Interviewer: The target is a DUF3240 domain-containing protein: MAMHVVLIVEVEGLKSKEAFEKHLKKEGFMPILDEEFAYEGDTSTHLFSTRAFILEVTEKGLKKSGFNACKIMFQVGENPMEAYLYNLEKDIFEEVKL

The starting nanobody is: EVQLVESGGGVVQPGGSLRLSCAASGFTFKYYEMSWVRQAPGKGPEWVSSIESIGNSTLYADSVKGRFTISRDNSKNTLYLQMNSLRPEDTALYYCARDVDYNPDGGFDLYLDHSSQGTLVTVSS

This is the structural model for those sequences.
Amino acid sequence: MAMHVVLIVEVEGLKSKEAFEKHLKKEGFMPILDEEFAYEGDTSTHLFSTRAFILEVTEKGLKKSGFNACKIMFQVGENPMEAYLYNLEKDIFEEVKL
Amino acid sequence: EVQLVESGGGVVQPGGSLRLSCAASGFTFKYYEMSWVRQAPGKGPEWVSSIESIGNSTLYADSVKGRFTISRDNSKNTLYLQMNSLRPEDTALYYCARDVDYNPDGGFDLYLDHSSQGTLVTVSS
């Protein structure tokens, strides 16, 4: 059963939006029409795998560009929205409260 | 391409110990919840233990609680299972698995989203 994903990216210091979005598109996240840094896609796997994939893809895209700070929010299907802040010292997205 | 390679199995006597390792590649290991699953001859897969990607929360099947310890080293992309006080009923082929689904109200739904060879643990006198 496929679930729809909406991903919102709040980024500072992104050096190449083109490089970032090329990676997201490659991995199935297409820009939402008329919105900056909003993406959508579909997943055919369960929530935990989809969450891990979103974090993985976003991190790789950010690193292909270079960035100074990033917070993301996403919703997988009808599950509650989740938010993560990138911790540069630990090199990982960490969950934050909405 | 996702790859998981298990090692550390062998033959031990009851009461013995083994440490299993699972080397992961082809994905960003640190973001994925990981599990150990075992399959005894002639039986279906049985979930053994899981560890969260962040915070290192762990869960164990009742049959192994207090004897087995799951751990991970994200800098080495490696999952571990320390098995102590081994019993003949622990004899099985052990796999590591990515993407085990949770059901917090009814237990775990076991999913194997890729195949690997596993590592054989035999506990016998």

Designer: All structures and binding outcomes here are computed predictions, not measurements.

Interviewer: Numbering sequentially along the nanobody, the first mutant has Y32->V and Y102->V. Y32 rests against the target's A52 and E56 and hydrogen-bonds to E56, while Y102 grazes target F48. What is the expected effect on binding?

Designer: It is expected to diminish, so the starting design remains the incumbent. The mutant has no reliable placement on the target. Valine probably cannot replace Y32's reach and hydrogen bond, but either change could be responsible.

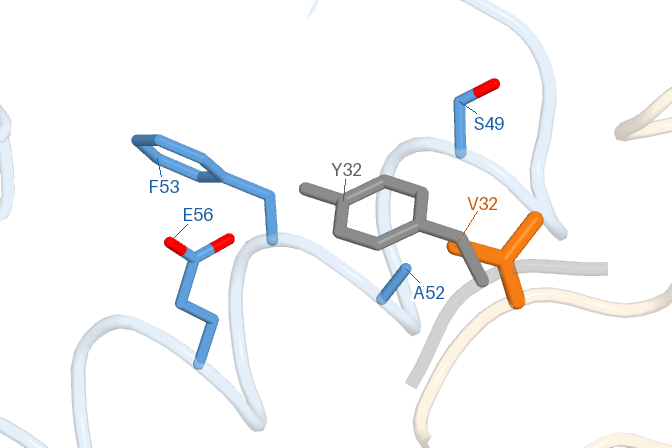
Y32->V beside target S49, A52, F53 and E56, with the old side chain gray, the new one orange and target residues blue. These views use one predicted model apiece and draw its polar contacts as dashes; the text follows the consensus of the predictions, so the two can differ.

Interviewer: Next is K30->Y. The lysine forms salt bridges with target E59 and D91, bonds to D91's backbone and touches I92, though it sits near the target's positive K63. Stronger or weaker?

Designer: Weaker, by prediction, so K30 stays. Tyrosine still touches I92 and hydrogen-bonds to E59, but the salt bridges and backbone bond disappear. Pairing with those acids seems to outweigh any repulsion from K63.

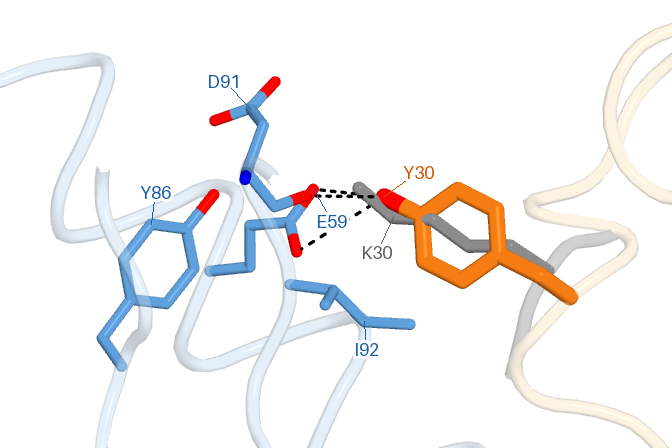
K30->Y with target E59, Y86, D91 and I92.

Interviewer: Binder I54 only brushes I92, on a target strand. In what direction, if any, would I54->L move binding?

Designer: Upward in the prediction, and this mutant becomes the incumbent. Leucine, equally hydrophobic but differently branched, touches I92 just as lightly, so the contacts don't explain the gain.

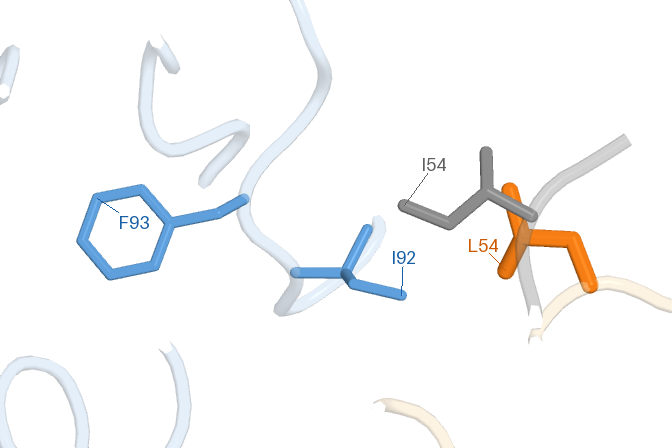
I54->L near target I92 and F93.

Interviewer: Binder E33 lies against F48, on a target helix. What should E33->Y do to binding?

Designer: It is expected to enhance binding, and the change joins L54 in the incumbent. Tyrosine also lies against F48. An aromatic ring is probably a better neighbor for that nonpolar side chain than a carboxylate, which prefers water.

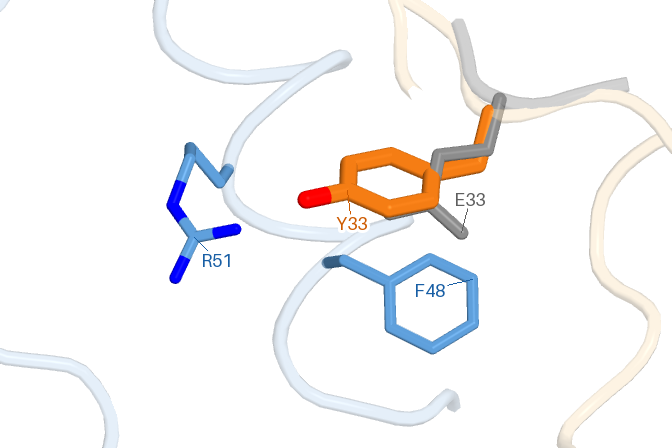
E33->Y with target F48 and R51.

Interviewer: Now take Y31->I with D101->I. Y31 nestles among target A52, L55, E56, E59, I92 and F93, hydrogen-bonding to E59 and the F93 backbone. D101 touches target H46. Is binding stronger or weaker?

Designer: It is predicted to be far weaker, and both changes are dropped. No dependable bound arrangement emerges. Losing Y31's ring and bonds is the likely cause, although this pair cannot separate the two positions.

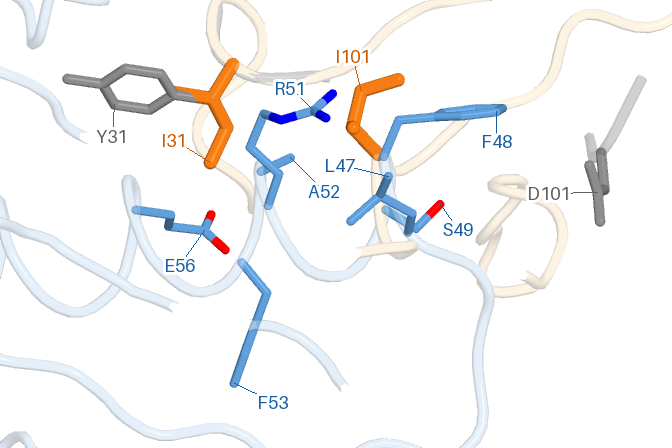
Y31->I and D101->I laid onto the earlier design's pose, with target residues including F48, S49, A52 and E56.

Interviewer: Another mutant combines D101->Y and L112->G. D101 rests on H46 in a target loop, and L112 has no lasting target contact. Which way does binding move, if at all?

Designer: Upward, as modelled, so both enter the incumbent. Y101 lies against target H46 and F48 and hydrogen-bonds to the side chain and backbone of target S49. A large ring with a polar tip plausibly suits this mixed surface, though G112 may contribute indirectly despite having no persistent contact.

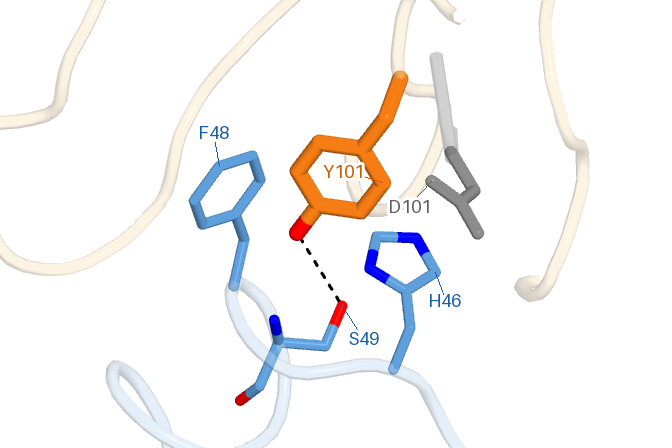
D101->Y with target H46, F48 and S49.

Interviewer: Y33->E puts glutamate back where the tyrosine meets target F48. What effect do you expect?

Designer: Diminished binding is the prediction, so Y33 stays. Glutamate still contacts F48, and binder D99 gains contact with target S49, but binder Y101 loses its hydrogen bonds to S49. Besides suiting F48, Y33 may help position Y101.

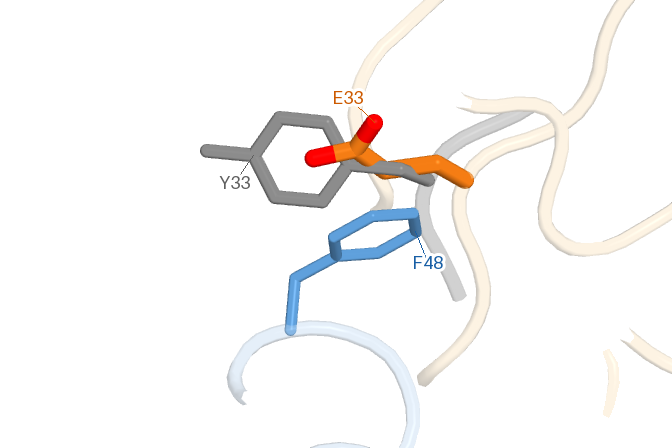
Y33->E beside target F48.

Interviewer: Y31->R replaces the tyrosine spanning the target's helix, from A52 to E59, and its strand at I92 and F93. Stronger or weaker?

Designer: Much weaker in the prediction, and the incumbent stands. The mutant cannot be placed with confidence. Arginine might seem a match for the target's acidic E56 and E59, but its flexible, charged side chain probably fits this partly hydrophobic site poorly.

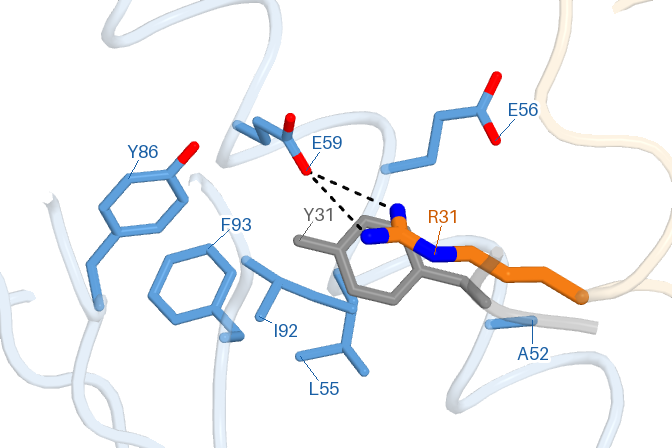
Y31->R among target A52, L55, E56, E59, Y86, I92 and F93.

Interviewer: Suppose Y33->E comes with S53->G. Y33 touches target F48, while S53 has no steady partner on the target. Where does binding go?

Designer: Downward, as computed, so neither is kept. E33 only skims F48, G53 makes no stable contact, and binder Y101 loses its F48 contact and its bonds to target S49. Binder L54 settles against target Y84 and I92, and binder D99 against S49, apparently without making up the loss.

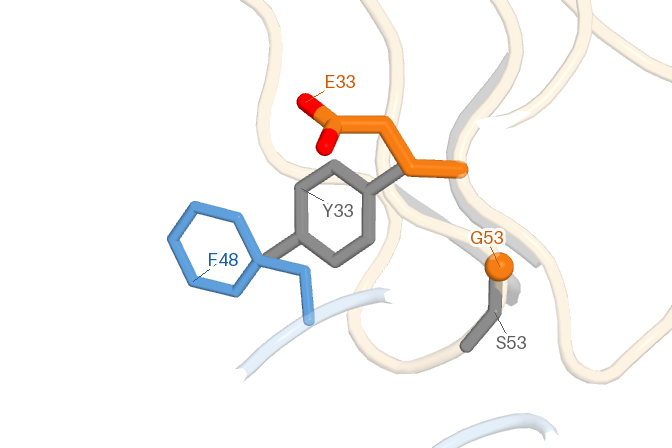
Y33->E and S53->G with target F48.

Interviewer: Y31->F keeps the ring but removes the hydroxyl from the tyrosine that bonds to target E59 and the F93 backbone. What is the expected effect?

Designer: Binding is expected to diminish greatly, so Y31 is retained. Even this small change leaves no trustworthy pose. That suggests the ring alone is insufficient, and that the hydroxyl's bonds anchor the nanobody between helix and strand.

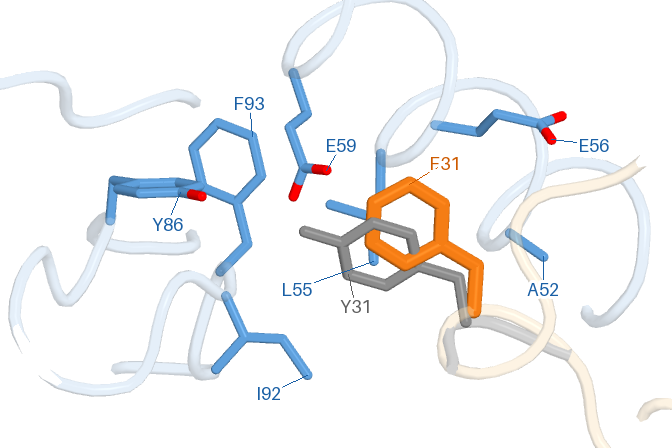
Y31->F laid onto the earlier design's pose, with target residues including L55, E59, I92 and F93.

Interviewer: Consider F27->Y with Y31->T. F27 grazes target E56, and Y31 occupies that site between helix and strand. Is the pair stronger or weaker?

Designer: Far weaker by prediction, leaving the incumbent unchanged. No convincing complex appears. Threonine has a hydroxyl but is probably too short to reach tyrosine's partners. That fits the other Y31 replacements, though the share due to F27->Y is unknown.

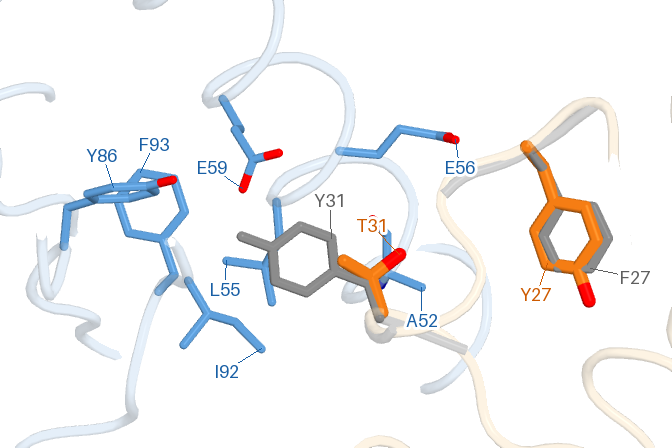
Y31->T and F27->Y laid onto the earlier design's pose, with target residues including E56, E59, I92 and F93.

Interviewer: Y33->E, at the contact with target F48, now accompanies D109->S, at a residue with no lasting target contact. In what direction would binding move?

Designer: The modelled direction is downward, and both are discarded. E33 still meets F48 and S109 finds no steady partner, while binder Y101 again loses its bonds to target S49. The resemblance to Y33->E alone points to that change.

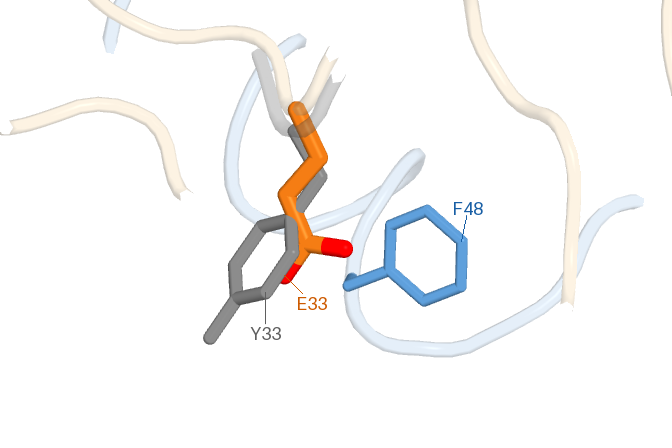
Y33->E next to target F48.

Interviewer: What about Y33->E with M34->L? Y33 sits on target F48, while its neighbor M34 has no consistent contact with the target.

Designer: The pair is expected to reduce binding, so the incumbent holds. E33 hardly reaches F48, L34 makes no stable contact, and the bonds from binder Y101 to target S49 vanish. Losing Y33 again seems explanation enough.

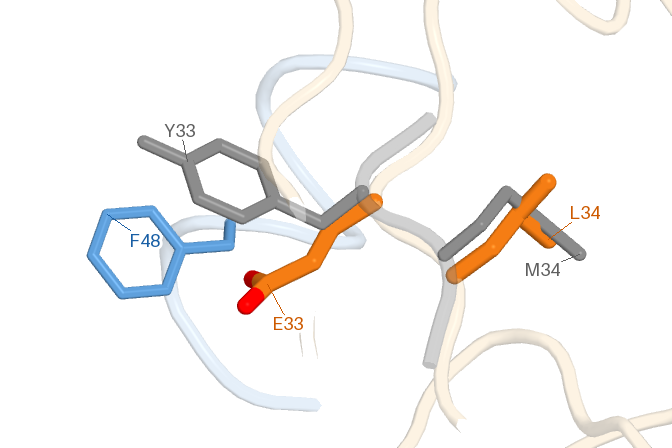
Y33->E and M34->L with target F48.

Interviewer: F27->N replaces a ring that only brushes target E56 with a small polar group. Stronger or weaker?

Designer: Far weaker, the prediction says, so F27 stays. Asparagine brushes E56 too, and the contacts don't account for the drop. Phenylalanine here often supports a nanobody's first binding loop from within, so it may hold the binder's K30, Y31 and Y32 in place.

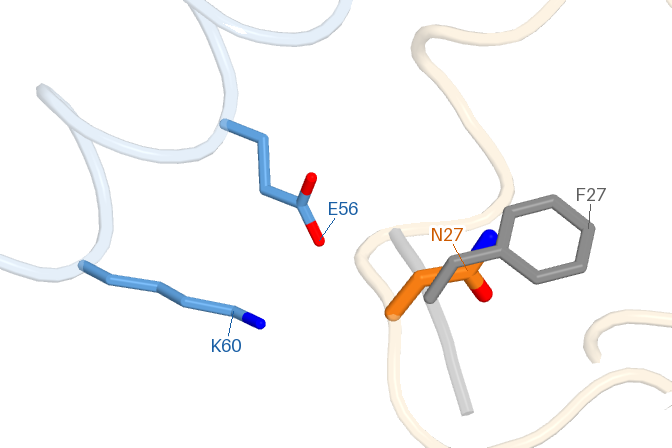
F27->N near target E56 and K60.

Interviewer: Binder T28 lies against target E56 and hydrogen-bonds to it through both backbone and side chain. Which way would T28->N move binding?

Designer: Sharply downward, as computed, and T28 is kept. Asparagine preserves the contact and backbone bond, but its side chain bonds to target E59 instead. Binder D99 also gains contact with target S49. Threonine's short hydroxyl probably meets E56 in a geometry the longer amide cannot copy.

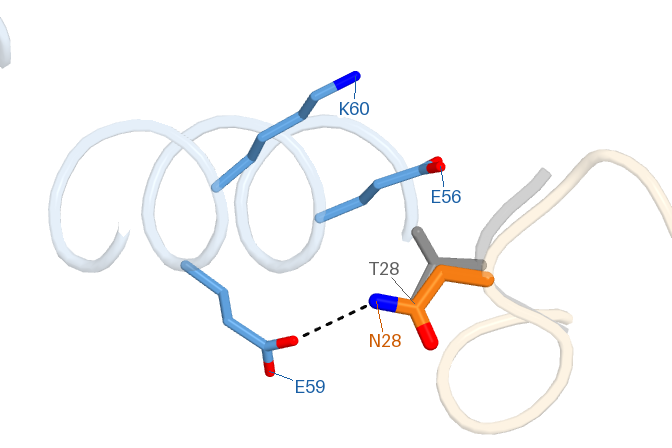
T28->N with target E56, E59 and K60.

Interviewer: Binder Y101 contacts target H46 and F48 and bonds to S49. What is the expected effect of Y101->V?

Designer: It is expected to diminish binding, so Y101 remains. Valine keeps only the H46 contact, although binder D99 gains contact with S49. Since G112 is present either way, this supports a role for tyrosine itself, probably through its reach and hydrogen bonding.

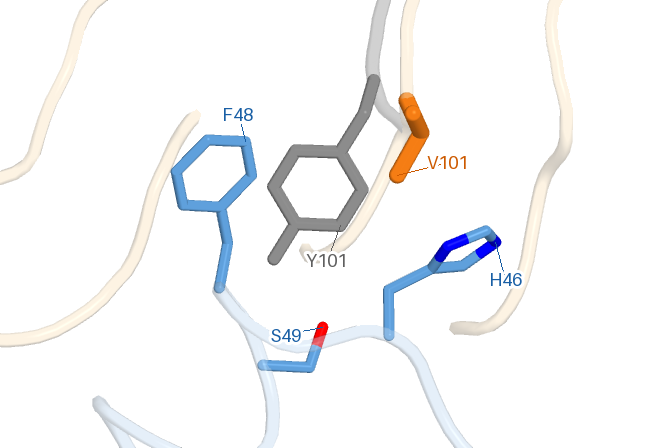
Y101->V with target H46, F48 and S49.

Interviewer: Which design comes out best overall?

Designer: The incumbent carrying E33->Y, I54->L, D101->Y and L112->G. It is predicted to bind far better than the start, with moderate confidence in its interface. Its sequence is: EVQLVESGGGVVQPGGSLRLSCAASGFTFKYYYMSWVRQAPGKGPEWVSSIESLGNSTLYADSVKGRFTISRDNSKNTLYLQMNSLRPEDTALYYCARDVYYNPDGGFDLYGDHSSQGTLVTVSS

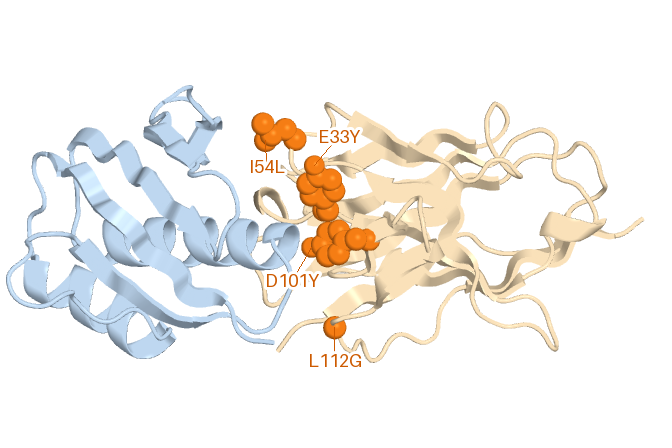
The whole final complex, with the target pale blue, the binder pale orange and side chains that differ from the start as orange spheres.

Interviewer: What does this target want from a binder?

Designer: The predictions favor a tyrosine at binder position 31, with its ring between the target's helix and strand and its hydroxyl bonding to E59 and the F93 backbone. Around it, they favor threonine at 28 and probably tyrosine at 32 to bond to target E56, and lysine at 30 to pair with target E59 and D91. Phenylalanine at 27 may support that loop.

At the target's H46, F48 and S49, they favor tyrosines at binder positions 33 and 101, while binder D99 bonds to S49 and binder Y111 touches H46. Leucine is preferred to isoleucine at 54 for unclear reasons, and glycine at 112 has no separate evidence.

They disfavor glutamate at 33, valine at 101, asparagine at 27 or 28, and trading the charge at 30 for tyrosine. Every mutant that replaces Y31, even with phenylalanine, is predicted to bind far more weakly.